Q: The target is a GNAT family acetyltransferase from Bacillales: MKKVKLVAHKEEFCEEIFRLSSMPAIKDALGLPDGTLDDTIHFSRLVREEEKAGTRIARVILNEHNQLVGLTDLMFIDHAKRSCHIGTWIGQEYWGQGFNEASKVEILKIAFEDLGLSRVFAGARTVNIRSQKAQEKLPFISLHVEGEFPEEHQALENKEKQPCVLHVFRKEDFQAYLASIDIQEE

The starting minibinder is: MVTEEDIRQYLPLQGKPVLARVIEAFVKDPKDLEEMLELLDKGNIEELVEKINKNEDLHKALRYYR

This is the structural model for those sequences.
């Protein structure tokens, strides 16, 4: 599996976050307005406040060379339901190198092991075929749970303001996957 | 521009205490801070949004990556 490091947001990362997120492929996929570096700095401060308040885990993804390749977050952490949502984007120049799966594995360890959550929801706009295909390749994901979790599905569609698919990572499926890859590495 | 809908979607997901923390982090003027926290507590979203959009730092934080 591709090696990554997840680190907390710092202002020093904002120039590269801005550069990658301003590329049309990423900007359009995220629905970002036109902006400046200062907008990225303010967003980075916001997510740090949400993390301090306990509703977000916000991480910068670094490769083995300490280059920033994307962001991955746990969002809307709900300890009563033991659930949250996950969002990940990888800079276009780093696509196809295994960073999406690697970063999700690392942040799901935080969700299931450190935070004690039982479910992590992932979604994509139905028009975003690339994101859907990337999710479908993950060996530990349960696809199309809209019928099982209609409230979470509706909340995602309200947030995205578009039709969405809804998937879920379950703690037990993730733990079984981790156990399977440890055996293979032996 | 932050809209009234943006704040009404934010509150169910994050809660009033989280938005209050964000307001406290970005609003420098003590009188503006007190007024915004009172509006949030009373649920006066329309006037809160007007004040958010007049505060450059808070508006920037909330309009990006919604």
């Amino acid at each position: 599996m591709k090696k990554v490091k997840l680190v907390a947001h710092k202002e020093e990362f904002c120039e590269e976050i801005f550069r990658l997120s301003s590329m049309p492929a990423i900007k359009d996929a995220l629905g970002l307005p036109d902006g400046t570096l200062d907008d990225t700095i303010h967003f980075s401060r916001l997510v740090r406040e949400e993390e301090k308040a306990g509703t977000r885990i916000a991480r910068v993804i670094l490769n083995e060379h300490n280059q920033l390749v994307g962001l991955t977050d746990l969002m809307f952490i709900d300890h009563a339901k033991r659930s949250c949502h996950i969002g990940t984007w990888i800079g276009q120049e780093y696509w196809g190198q295994g960073f999406n799966e690697a970063s999700k594995v690392e942040i799901l360890k935080i969700a299931f092991e450190d935070l004690g959550l039982s479910r992590v929801f992932a979604g994509a706009r139905t028009v975003n075929i690339r994101s859907q295909k990337a999710q479908e390749k993950l060996p530990f994901i349960s696809l199309h749970v809209e019928g099982e979790f209609p409230e979470e599905h509706q909340a995602l569609e309200n947030k995205e303001k578009q039709p969405c698919v809804l998937h879920v990572f379950r703690k037990e499926d993730f733990q079984a996957y981790l156990a399977s890859i440890d055996i293979q590495e032996e | 521009m932050v809209t009234e809908e943006d704040i009404r979607q934010y509150l169910p997901l994050q809660g009033k205490p989280v938005l209050a923390r964000v307001i406290e982090a970005f609003v420098k003027d003590p009188k503006d801070l007190e007024e915004m926290l009172e509006l949030l507590d009373k649920g006066n979203i329309e006037e809160l949004v007007e004040k958010i959009n007049k505060n450059e730092d808070l508006h920037k934080a909330l309009r990006y990556y919604r």

A: Nothing here is measured in a lab; all structures and effects on binding are computed predictions.

Q: The first round puts A25N+F26W+D57S into the starting binder, our template. Is that a help, a hindrance, or neither for binding?

A: A large predicted hindrance. In the template, Ala25 hydrogen-bonds through its backbone to target Arg45, Phe26 rests against target His42, Arg45 and Leu46, and Asp57 hydrogen-bonds to that histidine. The variant cannot be placed reliably. Larger side chains may crowd this patch, but no single mutation can be blamed.

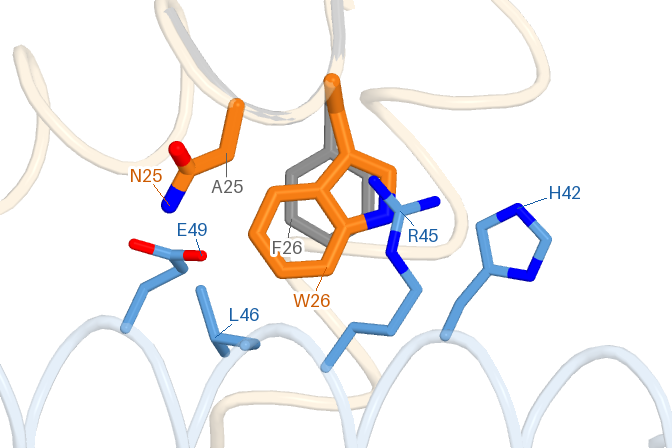
F26W and A25N, laid onto the template's pose, near target His42, Arg45, Leu46 and Glu49, with old side chains gray, new ones orange and target residues blue. Only one of the repeated predictions is pictured each time, with dashes for its possible hydrogen bonds; the discussion ignores those that don't recur across predictions.

Q: Does Y10K+R21W+A61Q make a better or a worse binder?

A: A far worse one, by prediction. The binder gives up Tyr10's hydrogen bond to target Glu50, Arg21's salt bridge to target Glu49, and the small Ala61 against target His42. No dependable pose emerges, so what the replacements touch is unknown.

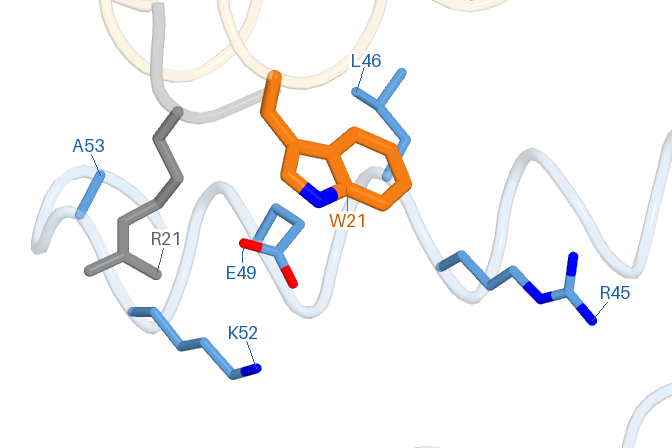
R21W beside target Arg45, Leu46, Glu49, Lys52 and Ala53.

Q: Is Q9K+Q14E+F26Y expected to bind less well than the template?

A: Yes, much weaker binding is predicted. Template Gln9 and Gln14 hydrogen-bond to the target's Asn158 backbone and Thr55, respectively. Both become charged, while binder Phe26 gains a hydroxyl that may be awkward to bury. The variant's placement is too uncertain to say which matters.

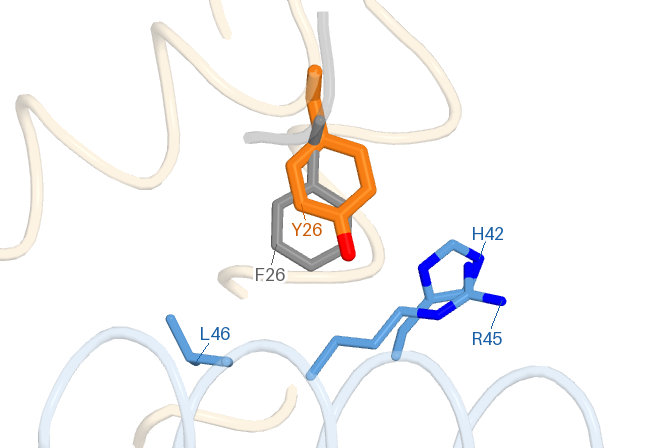
F26Y with target His42, Arg45 and Leu46.

Q: Should I prioritize Q9D+Q14D+Y65D when choosing binders to make?

A: No, predicted binding falls sharply. Besides replacing the same two glutamines, this removes binder Tyr65, which hydrogen-bonds to target Ser21 and lies against target Leu32 and Phe43. Aspartate plausibly suits those greasy neighbours poorly, though there is no trustworthy pose to confirm it.

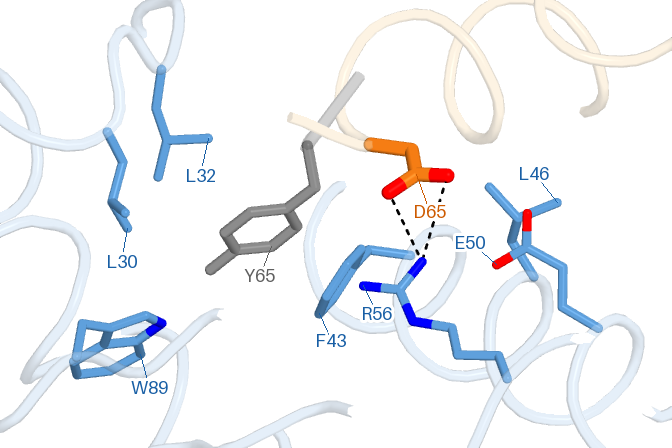
Y65D amid target residues including Leu32, Phe43, Leu46 and Glu50.

Q: Categorise the predicted effect of Q9N: affinity-enhancing, affinity-reducing, or affinity-neutral.

A: Affinity-enhancing, in the prediction. Binder Asn9 keeps glutamine's contact with target Asn158 and the hydrogen bond to its backbone, using a side chain one carbon shorter. Elsewhere, binder Glu5 meets target Lys161, binder Tyr65 hydrogen-bonds to target Glu50, and binder Tyr64 trades contact with target Pro33 for a hydrogen bond to the target's Asp39 backbone. The shorter amide may let the whole binder settle better. This variant becomes the template.

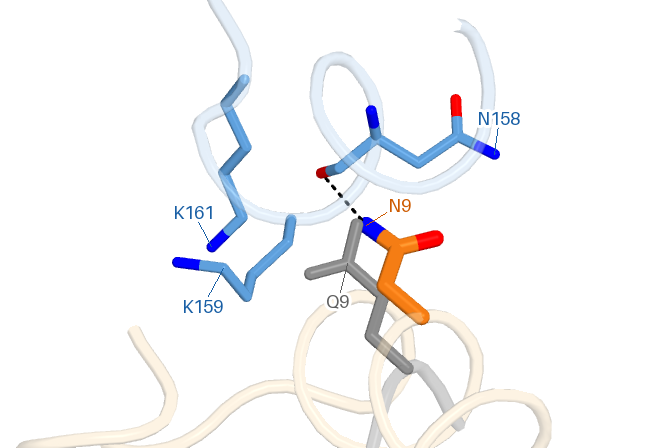
Q9N beside target Asn158, Lys159 and Lys161.

Q: Is it correct to say that E5Q+A25E+K60Y outperforms this new template?

A: No, it is predicted to underperform badly. Binder Lys60 had a salt bridge to target Asp38, which tyrosine cannot make. The binder also loses Glu5's negative charge near target Lys161 and gains one where Ala25 touched target Glu49. Mismatched charges are a reasonable guess, with no settled pose to check.

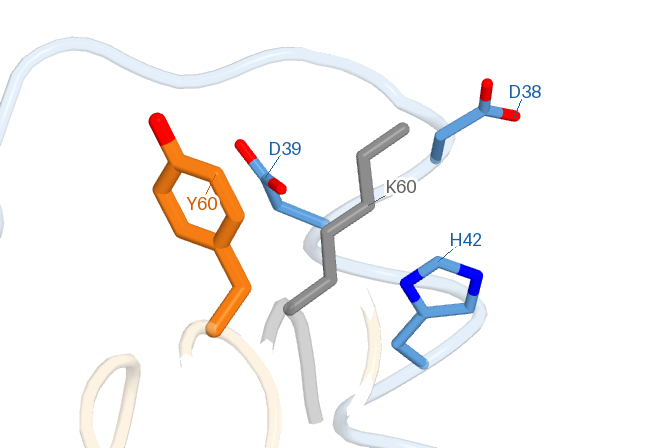
K60Y with target Asp38, Asp39 and His42.

Q: What is your verdict on R21Y: help, hindrance, or neither?

A: A major hindrance to modelled binding. Binder Arg21 touches target Ala53 in this template, whereas tyrosine leans on target Glu49 and Lys52. Although binder Ala61 and Leu62 gain contacts, Phe26 parts from target His42, Tyr65 parts from target Leu46, and Tyr64 loses its bond to the target's Asp39 backbone. A flexible, positive side chain probably suits this acidic neighbourhood better than a ring.

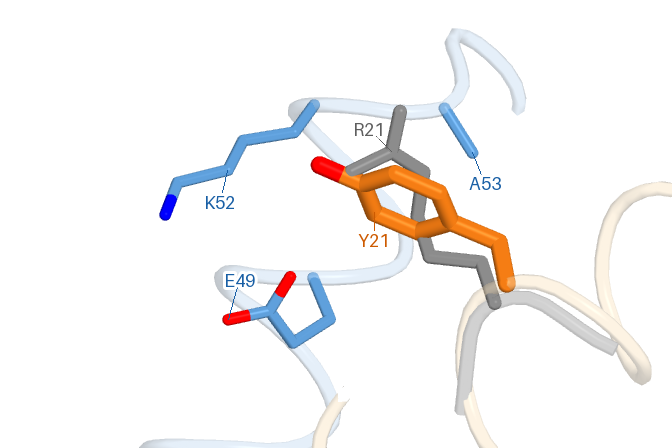
R21Y near target Glu49, Lys52 and Ala53.

Q: Is the binder better or worse with Q14R+R21Q+Y65W?

A: Worse, as computed. Binder Arg14 replaces hydrogen bonds to target Glu50 and Thr55 with a salt bridge to that glutamate, but sits near the like-charged target Arg56. Binder Gln21 adds hydrogen bonding to target Glu49. Binder Trp65 only grazes target Phe43, where tyrosine engaged target Leu46 and Glu50. The new polar contacts apparently fail to repay the combined losses.

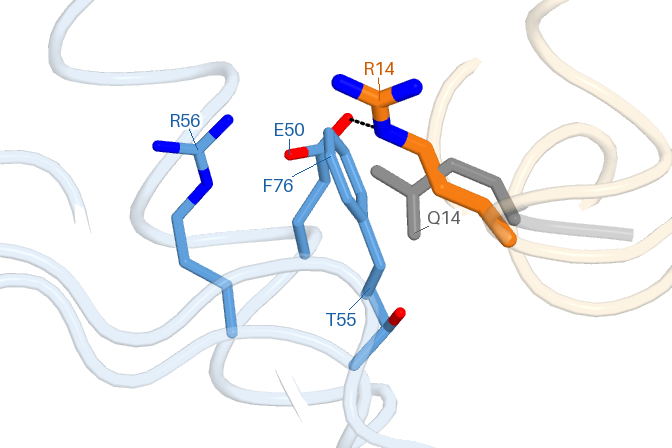
Q14R among target Glu50, Thr55, Arg56 and Phe76.

Q: Is L13I predicted to bind less well than the template?

A: Yes, far weaker binding is predicted. Binder Leu13 touches both Phe76 and Lys159 on the target, while isoleucine keeps only Phe76. Next door, binder Gln14 loses its hold on target Glu50 and Phe76. Isoleucine is equally large but branches closer to the backbone, so shape seems to matter here beyond hydrophobicity.

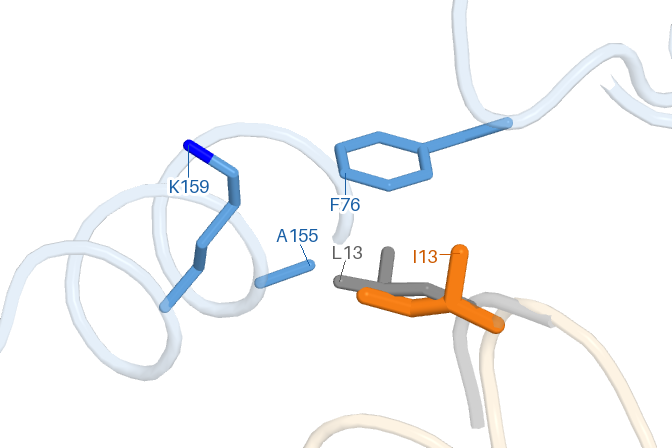
L13I with target Phe76, Ala155 and Lys159.

Q: Does Q14N+L62F+Y64N deserve priority among binders to make?

A: Yes, predicted binding rises. Binder Phe62 sits against target Leu46, which leucine hardly reached. Binder Asn14 retains target Thr55 and Phe76 but drops the Glu50 hydrogen bond, and binder Asn64 retains target Leu32 and Phe43 but lets go of Asp39. The binder's Tyr10 and Val18 also close against target Glu50, and its Ala61 against target His42. Fuller packing may explain the gain, though the mutations share the credit. All three join Q9N in the template.

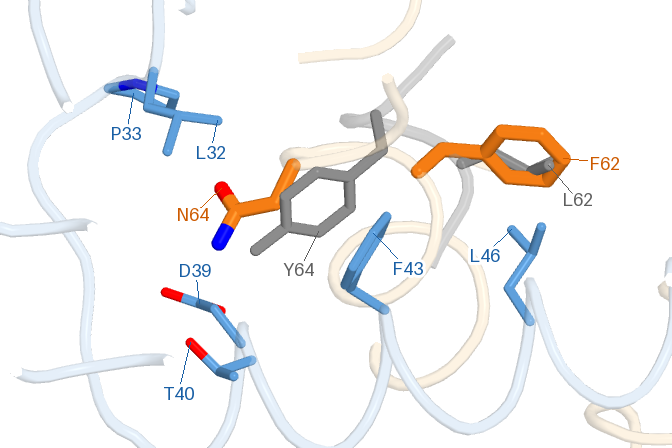
Y64N and L62F with target residues including Leu32, Asp39, Phe43 and Leu46.

Q: How would you class V22D+A61Q+R63Y: enhancing, reducing, or neutral for predicted affinity?

A: Strongly reducing, by prediction. Template Val22 and Ala61 both touch target Leu46, and template Arg63 forms a salt bridge with target Asp39. The variant finds no convincing pose. Polar groups against leucine and the loss of a charge pair could each contribute.

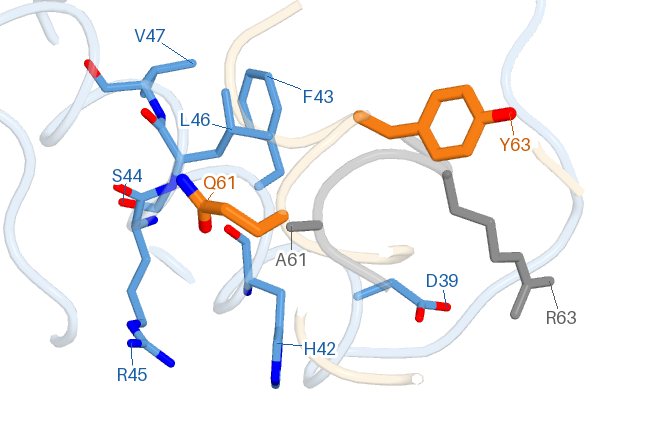
A61Q and R63Y, laid onto the template's pose, with target residues including Asp39, His42, Phe43 and Leu46.

Q: Is it fair to say that R63K is predicted to bind better than the template?

A: No, its computed binding is far poorer. Lysine keeps the salt bridge to target Asp39 and touches target Pro33, but lacks arginine's hydrogen bond to the target's Asp34 backbone. Contacts elsewhere also go, including binder Asn14's bond to target Thr55. Charge alone seems insufficient; arginine's broad guanidinium group may be needed to hold both partners.

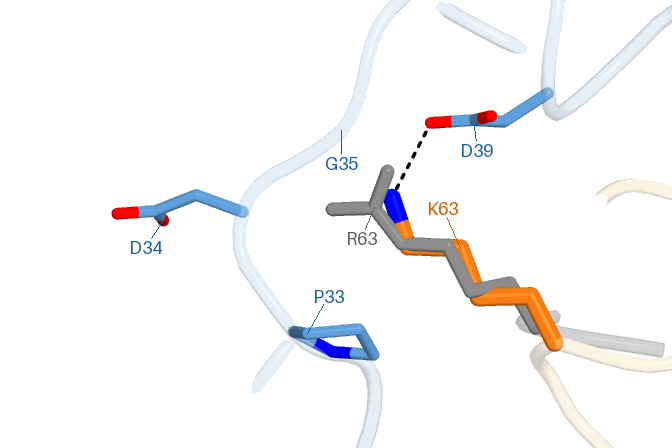
R63K beside target Pro33, Asp34, Gly35 and Asp39.

Q: Is T3S a help, a hindrance, or neither?

A: Neither, really, for predicted binding. Threonine and serine at this binder loop position both just brush target Lys161, so the missing methyl group probably has little to do at the interface. The template keeps Thr3.

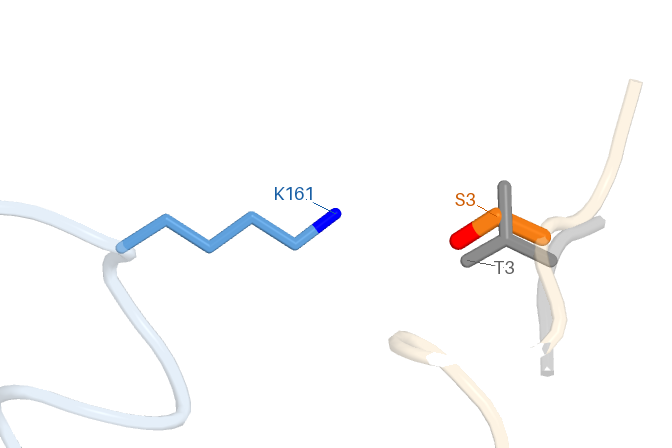
T3S near target Lys161.

Q: Does R21Y+K60I+A61D turn this into a better or a worse binder?

A: A much worse binder in the model. Its Tyr21 and Ile60 forfeit salt bridges to target Glu49 and Asp38, respectively. Binder Ala61 nestled against target His42 and Leu46, whereas aspartate merely skims target Pro33. The binder shifts, and its Asp57 separates from target His42. R21Y already hurt alone on an earlier template, but its share here is unclear.

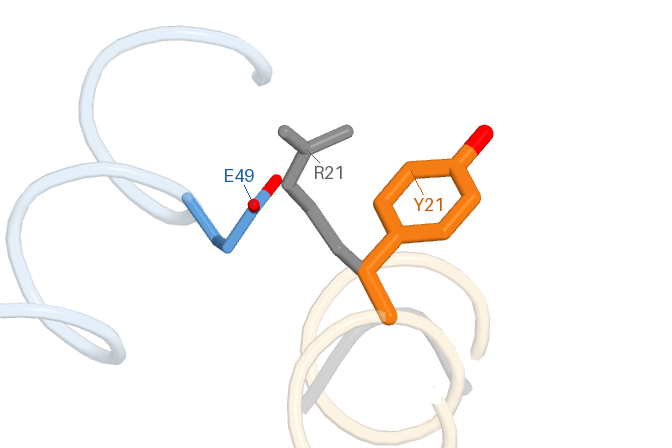
R21Y by target Glu49, with the old binder laid onto the new pose.

Q: Would you expect K31E to bind less well than the template?

A: No, comparable binding is expected. Position 31 lies in the binder's third helix, and neither residue makes lasting contact with the target, which likely explains why reversing the charge matters so little. The template is unchanged.

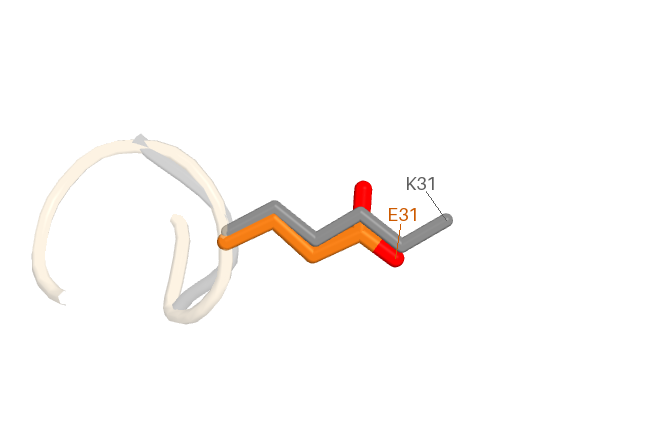
K31E, with no target residue close enough to draw.

Q: Should F62M be a priority for making?

A: No, modelled binding falls. Binder Phe62 presses on target Leu46, while methionine scarcely reaches it, much like the earlier leucine. This single mutation suggests that the broad, rigid ring fills the space better than a flexible chain.

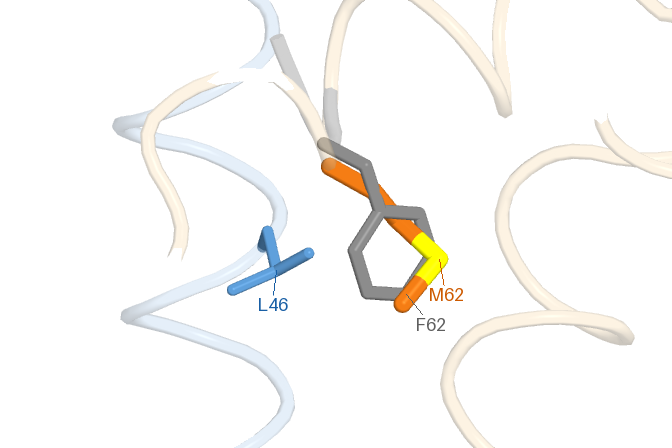
F62M beside target Leu46.

Q: Categorise Y10F+K60A+F62Y: does it enhance predicted affinity, reduce it, or leave it alone?

A: It greatly reduces predicted affinity. The binder loses the Tyr10 hydroxyl, the likely hydrogen-bond donor to target Glu50, and Lys60's salt bridge to target Asp38, while adding a hydroxyl to the ring that met target Leu46. Without a reliable pose or separate variants, these effects cannot be disentangled.

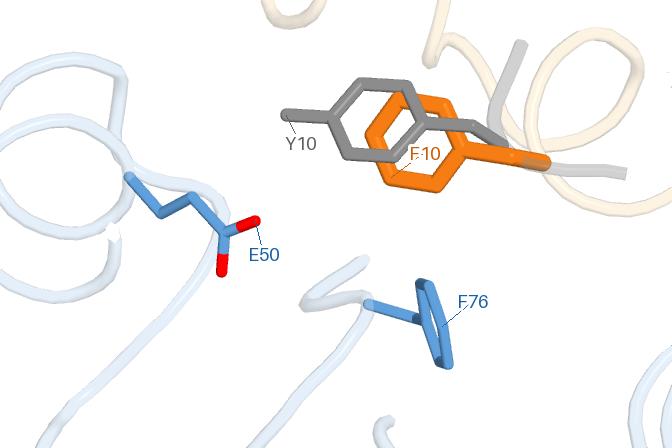
Y10F with target Glu50 and Phe76.

Q: Which design comes out best overall?

A: The one carrying Q9N+Q14N+L62F+Y64N. It is predicted to bind far better than the start, with a confidently modelled interface: MVTEEDIRNYLPLNGKPVLARVIEAFVKDPKDLEEMLELLDKGNIEELVEKINKNEDLHKAFRNYR

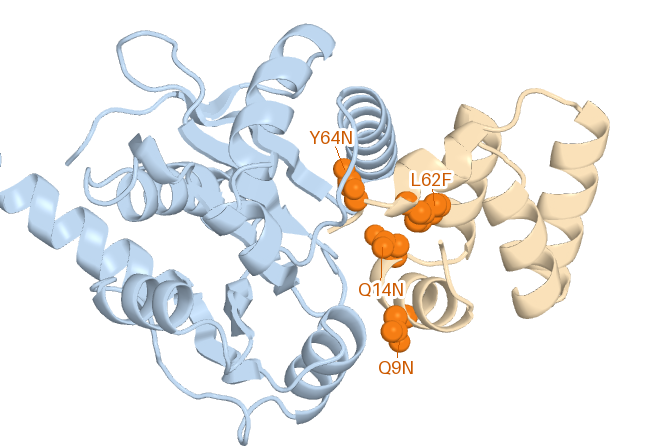
The whole final complex, with the target pale blue, the binder pale orange and side chains that differ from the start as orange spheres.

Q: What does this target want from a binder?

A: The predictions favor a close hydrophobic fit around target Leu46 and neighbouring His42, supplied by binder Val22, Phe26, a small Ala61 and an aromatic Phe62. At binder position 13, they prefer leucine's shape against target Phe76 and Lys159.

Around that core, they favor positive side chains facing the target's acids: binder Arg21 by Glu49, Lys60 by Asp38, and Arg63 by Asp39 and the Asp34 backbone. Binder Tyr10 and Tyr65 supply hydrogen bonds to target Glu50, and a short amide at position 9 suits target Asn158. Single mutations support the choices at binder positions 9, 13, 21, 62 and 63; the others, including Asn14 and Asn64, rest on contacts and combined changes.

The predictions argue against charged or polar groups in the hydrophobic patch, aromatic rings in place of binder Arg21, and giving up the salt bridges. They also discourage assuming that similar residues are interchangeable: L13I and R63K both cost heavily, whereas the peripheral T3S and K31E make little difference.